# Nanobody designs against Micromonospora YbaB

Target, the nucleoid-associated protein YbaB: MADRAARARTLSTQVQALTGSATSPDRSVQVTVDSSGLLIDLRLDERIRQHPSAQTARHIMDTTRAAHADLLKRLTEATTETLGDSDPTGRAVIDSYQRRLGAQESRPDVQR

Starting nanobody, numbered sequentially: EVQLVESGGGLVQAGGSLRLSCVASGITIDDYLNAWYRQPPGNERDWVATIIGDFTFYADSVKGRFTVSRDNAKNTLYLQMNSLEPEDTATYYCWDYSEDIWGQGTLVTVSS

The two are predicted to dock like this:
């Protein structure tokens, strides 16, 4: 049984080191984001050359949102494991992750 | 024997700044999880800020104005509070996850 100090150290390491990643459904785009949500790796398969650039841009944006969702899931799991699913501190930290990562909406163009 | 002691509270005018300190004794504050909470008069204790490793998290109401930090050499957690508002009036508590202990609190009063 890990003590609280060991759990806190583990969470500290995870928050600093966890990444989120995703691959587009056609596997032409692969995105990795760091624990703060910043893009740290973007890989594009040569088959993107067969598509309009707007399609590739959309795939990149969609895959980045998926990478953020993956990161959010991993951080939420780690935080819940350490602090529990009903702890006020854990809840607040998870909500902060959600605001930072999940609220990066791909806003439709509302200009008219 | 194991305790957290907050200091640095007081009376300050709106727009002012204070730095709160939380000194740990009988334990070591290092890469572990620590937080600041506050309890406004007549209200429940609210989360203010959390530090996990090198990452910091803030309640929306204080983001951009407050900064949490840790000095491991002095075994001290800090809360730098800038641009204080009357709504920041509260007793401020530090919390250590590893020992699940709270300090006694330090009163901050922000006058208009």
């Amino acid at each position: 049984m890990a003590d609280r100090a060991a759990r806190a150290r583990t969470l500290s390491t995870q928050v600093q080191a966890l990444t989120g990643s995703a691959t587009s459904p056609d596997r032409s785009v692969q995105v990795t984001v760091d624990s703060s949500g910043l893009l740290i790796d973007l890989r594009l398969d040569e088959r993107i050359r067969q598509h309009p650039s707007a399609q590739t841009a959309r795939h990149i944006m969609d895959t980045t949102r998926a990478a953020h969702a993956d990161l959010l899931k991993r951080l939420t799991e780690a935080t819940t494991e350490t602090l529990g699913d009903s702890d006020p501190t854990g809840r607040a930290v998870i909500d902060s992750y959600q605001r930072r990562l999940g609220a990066q909406e791909s806003r439709p163009d509302v200009q008219r | 024997e194991v305790q957290l002691v907050e200091s640095g509270g007081g009376l300050v005018q709106a727009g002012g700044s204070l730095r709160l300190s939380c000194v740990a004794s009988g334990i070591t504050i290092d890469d572990y999880l620590n937080a600041w909470y506050r309890q406004p008069p007549g209200n429940e204790r609210d989360w203010v800020a959390t530090i996990i490793g090198d990452f910091t998290f803030y309640a929306d109401s204080v983001k951009g104005r407050f900064t949490v930090s840790r000095d491991n050499a002095k075994n001290t957690l800090y809360l730098q509070m800038n641009s204080l508002e009357p709504e920041d009036t509260a007793t401020y508590y530090c919390w250590d996850y590893s020992e699940d202990i709270w300090g006694q609190g330090t009163l901050v009063t922000v006058s208009s």

All structures and changes in binding came from computer prediction, not laboratory measurement.

## Y32N+Y58R

Y32N+Y58R left predicted affinity about level. In the binder's CDR1, Tyr32 had rested against target Ala8 and Arg9, whereas the smaller Asn only grazed Ala8. In CDR2, Tyr58 had brushed target Arg99, and Arg58 found no lasting partner. Neither tyrosine appeared essential, and the starting design remained the running best.

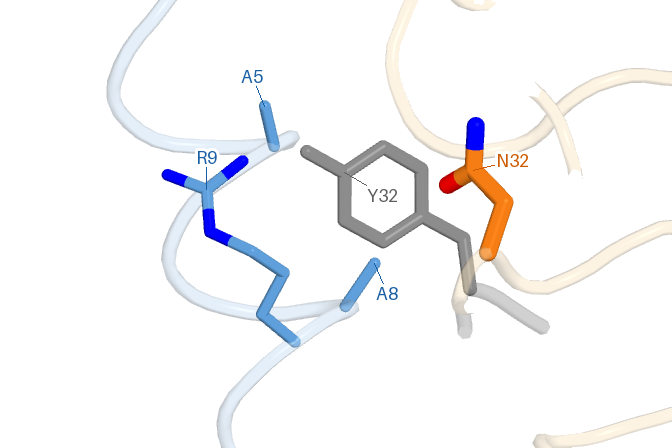
Y32N near target Ala8 and Arg9, with the old side chain gray, the new one orange and target residues blue. Here and below, any dashes link polar atoms that lie close in one sampled model; the text follows the consensus of the predictions, so the two can differ.

## G53H+S98W

G53H+S98W was predicted to be severely damaging. The backbone of binder Gly53 (CDR2) had hydrogen-bonded to target Ser12, and Ser98 (CDR3) had sat against target Ala5. The variant could not be placed reliably. Either bulky replacement may have crowded the target helix.

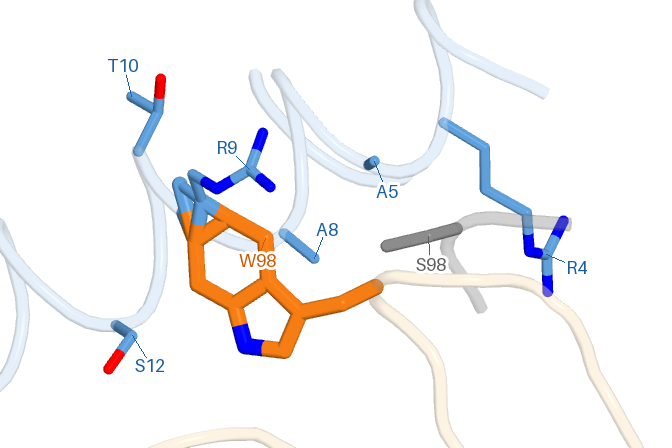
S98W near target Arg4, Ala5 and Ala8.

## T56S+Y97S

With T56S+Y97S, computed binding went down sharply. Binder Thr56 (CDR2) had only skimmed target Arg100. Binder Tyr97 (CDR3), however, had nestled among target Arg4, Ala8, Thr82 and Leu83, with hydrogen bonds to Arg4, Arg7 and the Thr82 backbone. No dependable complex emerged. Losing that ring and its long reach was the likelier cause.

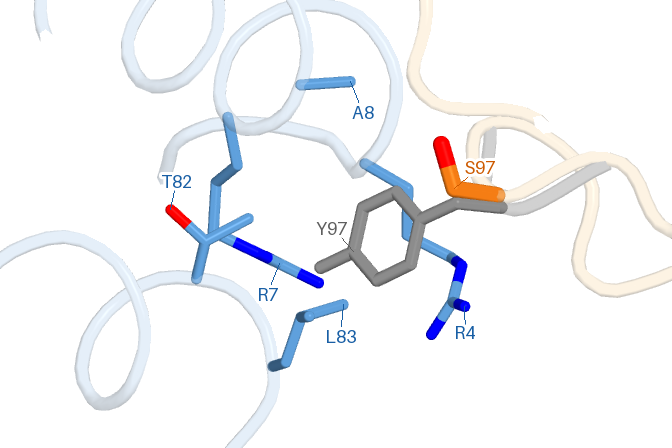
Y97S overlaid on the earlier design's pose, near target Arg4, Arg7, Thr82 and Leu83.

## D31G+I52E

D31G+I52E came out far behind in the prediction. Binder Asp31 (CDR1) had no stable contact, while Ile52 (CDR2) had lain against target Leu11 and Ser12. The variant's position was uncertain, but burying a carboxylate beside leucine would plausibly be costly.

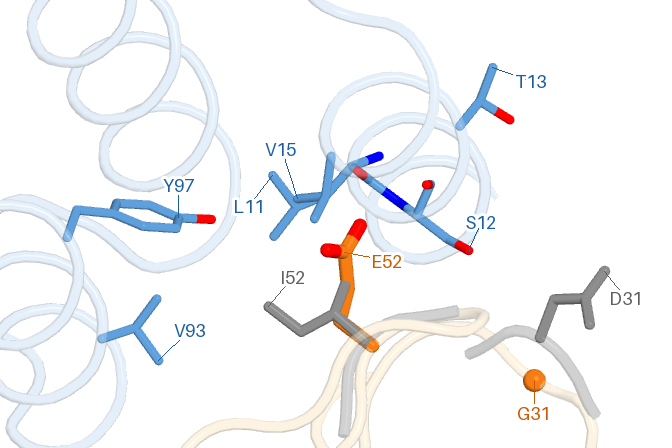
I52E and D31G overlaid on the earlier design's pose, with target Leu11, Ser12 and Val15.

## G53F+F57W

Predicted affinity fell with G53F+F57W. Both mutations added bulk to CDR2, where binder Gly53 had bonded to target Ser12 and Phe57 had leaned on target Tyr97 and Arg100. Crowding was possible at either site, although no trustworthy arrangement emerged to show it.

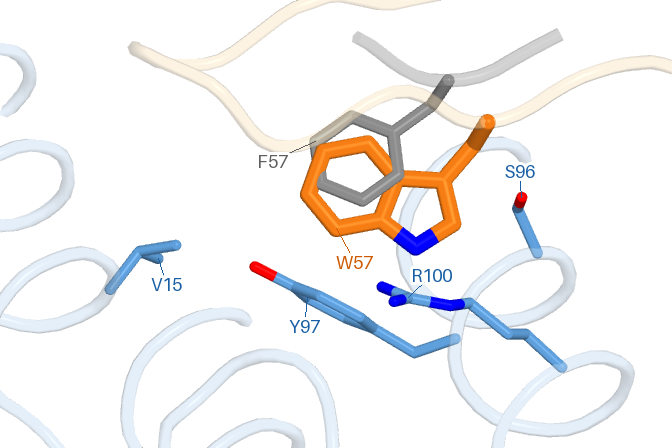
F57W near target Tyr97 and Arg100.

## F55N

F55N was predicted to be advantageous. Binder Phe55 (CDR2) had covered target Val15 and Gln16, and Asn kept only the Val15 contact. A small polar side chain may have suited this partly polar spot, though the contacts did not explain the gain. This design became the running best.

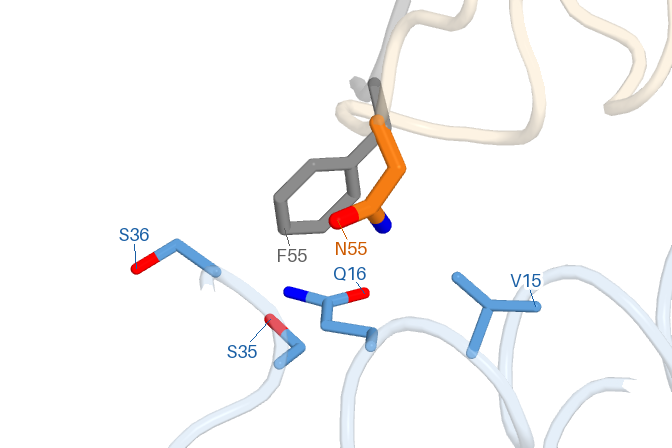
F55N near target Val15 and Gln16.

## W95E

The predicted effect of W95E was strongly negative. In the running best, binder Trp95 (CDR3) lightly touched target Arg4 and Thr89, as did its replacement. The larger changes lay nearby: binder Tyr97 lost target Ala8 and Thr82, including the hydrogen bond to the Thr82 backbone, while binder Leu33 gained contact with Thr89. The tryptophan may therefore have braced CDR3.

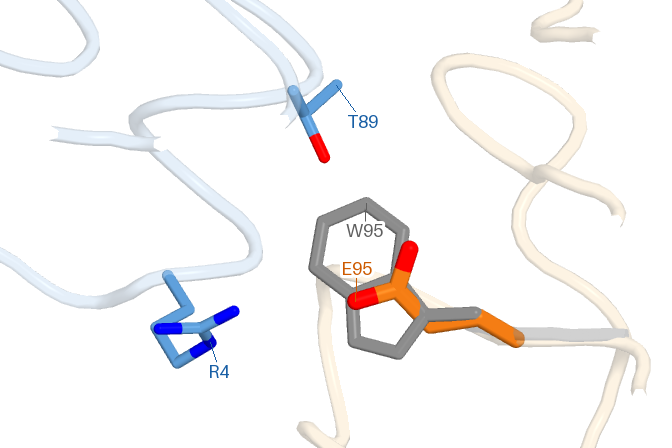
W95E near target Arg4 and Thr89.

## Y32W+W95F

Y32W+W95F sent computed binding steeply down. Binder Tyr32 had contacted target Ala8, Arg9 and Ser12, but Trp only brushed Ser12. Phe95 kept the faint Arg4 and Thr89 contacts. Binder Gly53 and Asn55 gained hydrogen bonds to target Ser12 and Ser35, yet Tyr37 lost one to target Thr89, and binder Tyr97 again let go of Thr82. That repetition suggested that even another aromatic could not replace Trp95, though Trp32 may have contributed.

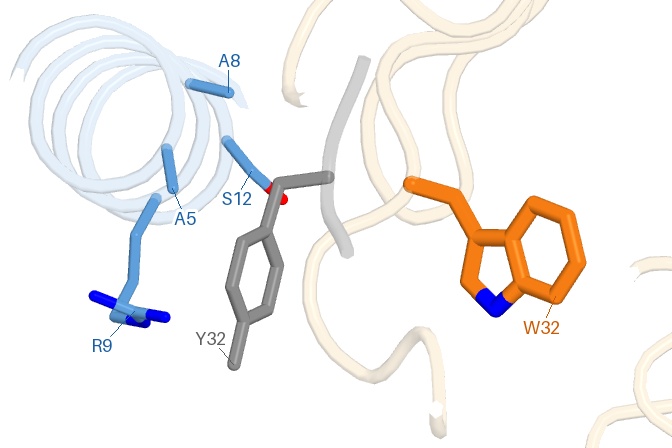
Y32W near target Ala8, Arg9 and Ser12.

## G53E+F57L

G53E+F57L was predicted to be highly damaging. In the running best, binder Gly53 lay just within reach of target Ser12, and Phe57 rested on target Val93 and Tyr97. The variant had no reliable placement, so the cost of adding a charged side chain could not be separated from that of losing a ring.

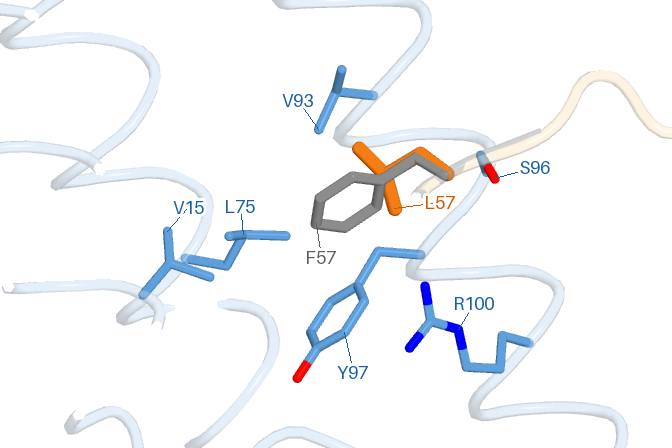
F57L overlaid on the earlier design's pose, near target Val93 and Tyr97.

## F57Y+Y97P

For F57Y+Y97P, predicted affinity fell a long way. The first mutation added a hydroxyl to the binder ring facing target Val93 and Tyr97. The second removed the ring spanning target Arg4 to Leu83, and proline also restricts the backbone and lacks an amide hydrogen. With the complex uncertain, proline was only the more obvious suspect.

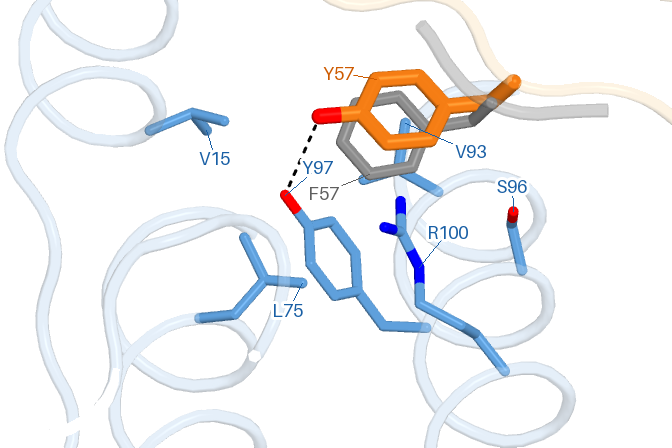
F57Y near target Val93, Tyr97 and Arg100.

## Y32I+E99L

Computed binding went up with Y32I+E99L. Binder Ile32 kept the tyrosine's contacts with target Ala8 and Arg9 but dropped Ser12. In CDR3, Glu99 had grazed target Met1, and Leu99 had no persistent partner. Binder Thr50 gained contact with target Thr89, and Asn55 a hydrogen bond to target Gln16. The interface may have settled more snugly, but neither mutation could be credited alone. Both were carried forward in the running best.

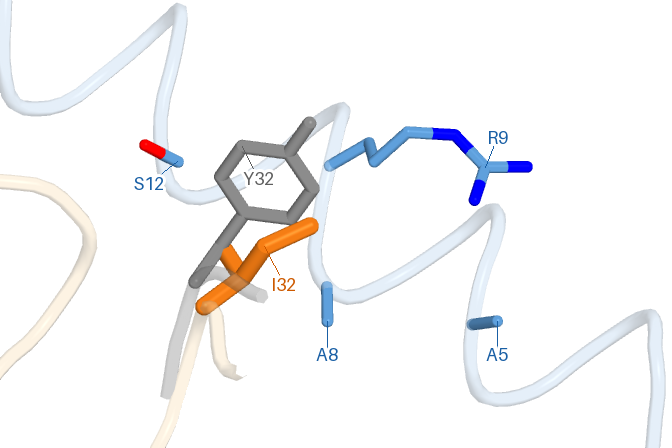
Y32I near target Ala8, Arg9 and Ser12.

## I32S+Y97L

I32S+Y97L finished well behind in the prediction. Serine offered less nonpolar surface than binder Ile32 to target Ala8 and Arg9. Leucine lacked the length and hydroxyl of binder Tyr97, which had bonded to the target's Thr82 backbone. The variant's placement was unreliable, but the earlier tolerance of Asn32 pointed toward position 97.

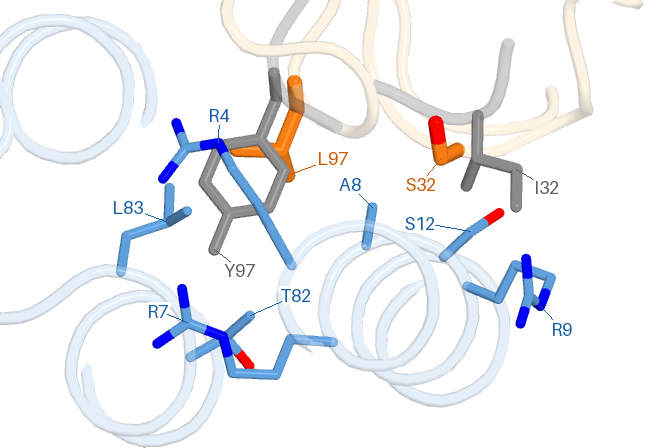
Y97L and I32S with target Arg4, Ala8, Arg9, Thr82 and Leu83.

## D30G+D31G

The predicted effect of D30G+D31G was positive. Neither CDR1 position held a steady contact before or afterward, so contacts offered no explanation. Greater loop freedom or reduced negative charge might have helped. This design became the running best, and its success with Gly31 cast further suspicion on I52E in the earlier pairing.

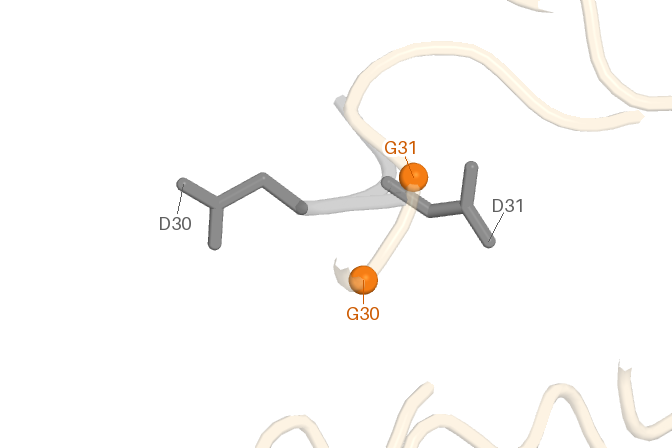
D30G and D31G, with no target residue close enough to be drawn.

## I32V+I52Y

Predicted affinity dropped heavily with I32V+I52Y. Valine shortened the binder side chain beside target Ala8 and Arg9, while tyrosine enlarged the one fitted against target Leu11, Ser12 and Val15. No credible complex was obtained. Crowding at position 52 seemed the likelier problem.

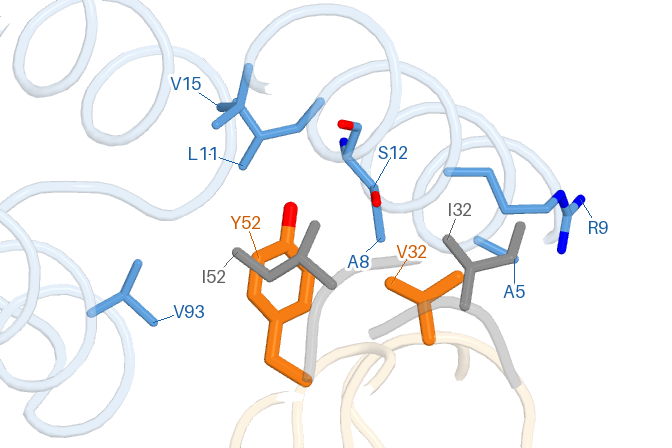
I52Y and I32V with target Ala8, Arg9, Leu11, Ser12 and Val15.

## F57L

On its own, F57L was predicted to be very damaging. Binder Leu57 still reached target Val93 and Tyr97 and added Ser96. However, binder Thr50 lost target Thr89, Asn55 lost its hydrogen bond to Gln16, and the Thr56 backbone lost its bond to Arg100. The flat phenyl ring apparently seated CDR2 in a way that leucine could not.

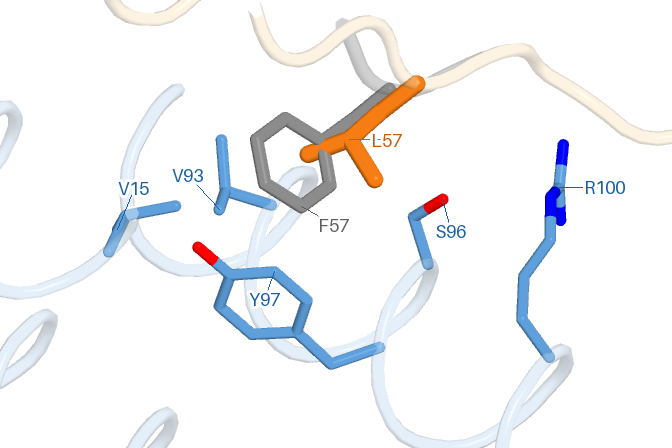
F57L near target Val93, Ser96 and Tyr97.

## I52V+Y97L

With I52V+Y97L, computed binding went far down. Valine trimmed the binder side chain facing target Leu11, Ser12 and Val15, and leucine again replaced the tyrosine reaching target Thr82 and Leu83. The binding arrangement was uncertain, and either loss could have mattered.

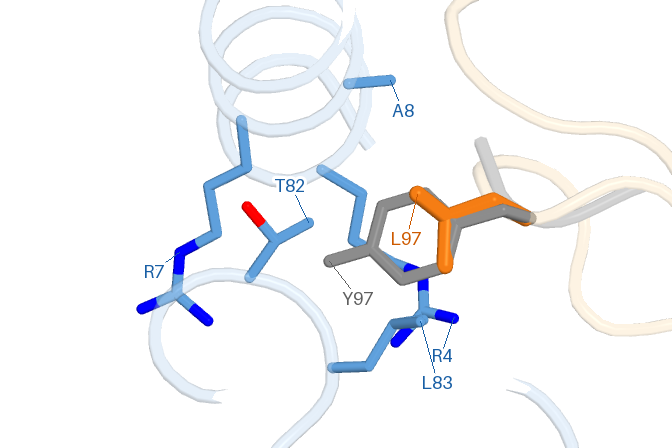
Y97L overlaid on the earlier design's pose, near target Arg4, Thr82 and Leu83.

## D30G+D31G+Y32I+F55N+E99L

The best design overall carried these mutations. It came out far ahead of the start in the prediction, with a confidently modelled interface.

Final sequence: EVQLVESGGGLVQAGGSLRLSCVASGITIGGILNAWYRQPPGNERDWVATIIGDNTFYADSVKGRFTVSRDNAKNTLYLQMNSLEPEDTATYYCWDYSLDIWGQGTLVTVSS

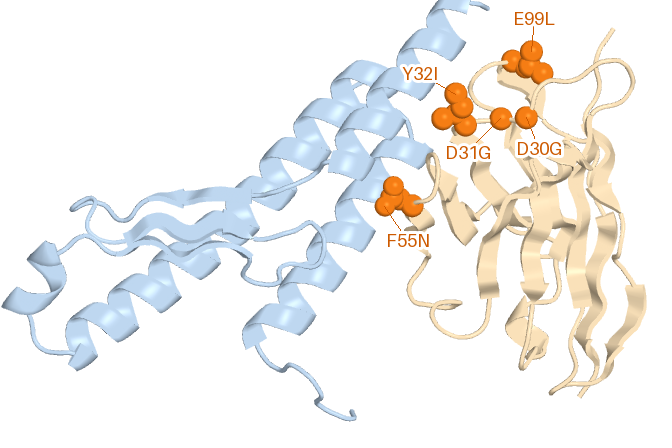
The final complex, with the target pale blue, the binder pale orange and side chains that differ from the start as orange spheres.

## What the predictions favored

The predictions favored a binder that laid well-fitted nonpolar side chains across YbaB's helices and secured them with hydrogen bonds. In CDR3, that meant Tyr97 bridging target Arg4, Ala8, Thr82 and Leu83, with Trp95 alongside. In CDR2, it meant Phe57 against target Val93 and Tyr97, Ile52 against Leu11, Ser12 and Val15, and a small polar Asn55 beside Gln16. Single mutations supported the choices at binder positions 55, 57 and 95, whereas the evidence at 52 and 97 came only from pairs.

CDR1 was more accommodating, with Ile32 against target Ala8 and Arg9 and glycines at 30 and 31. Several binder residues that were never varied also contributed in the model: Tyr37 hydrogen-bonded to target Thr89, Trp47 met Ala92 and Ser96, and Asp60 and Asp100 formed salt bridges with Arg99 and Arg4, respectively.

The changes to avoid, according to the predictions, were replacing the binder's Trp95 or Phe57 and, less certainly, replacing its Tyr97, altering the size or charge of Ile52, or putting a large side chain at Gly53.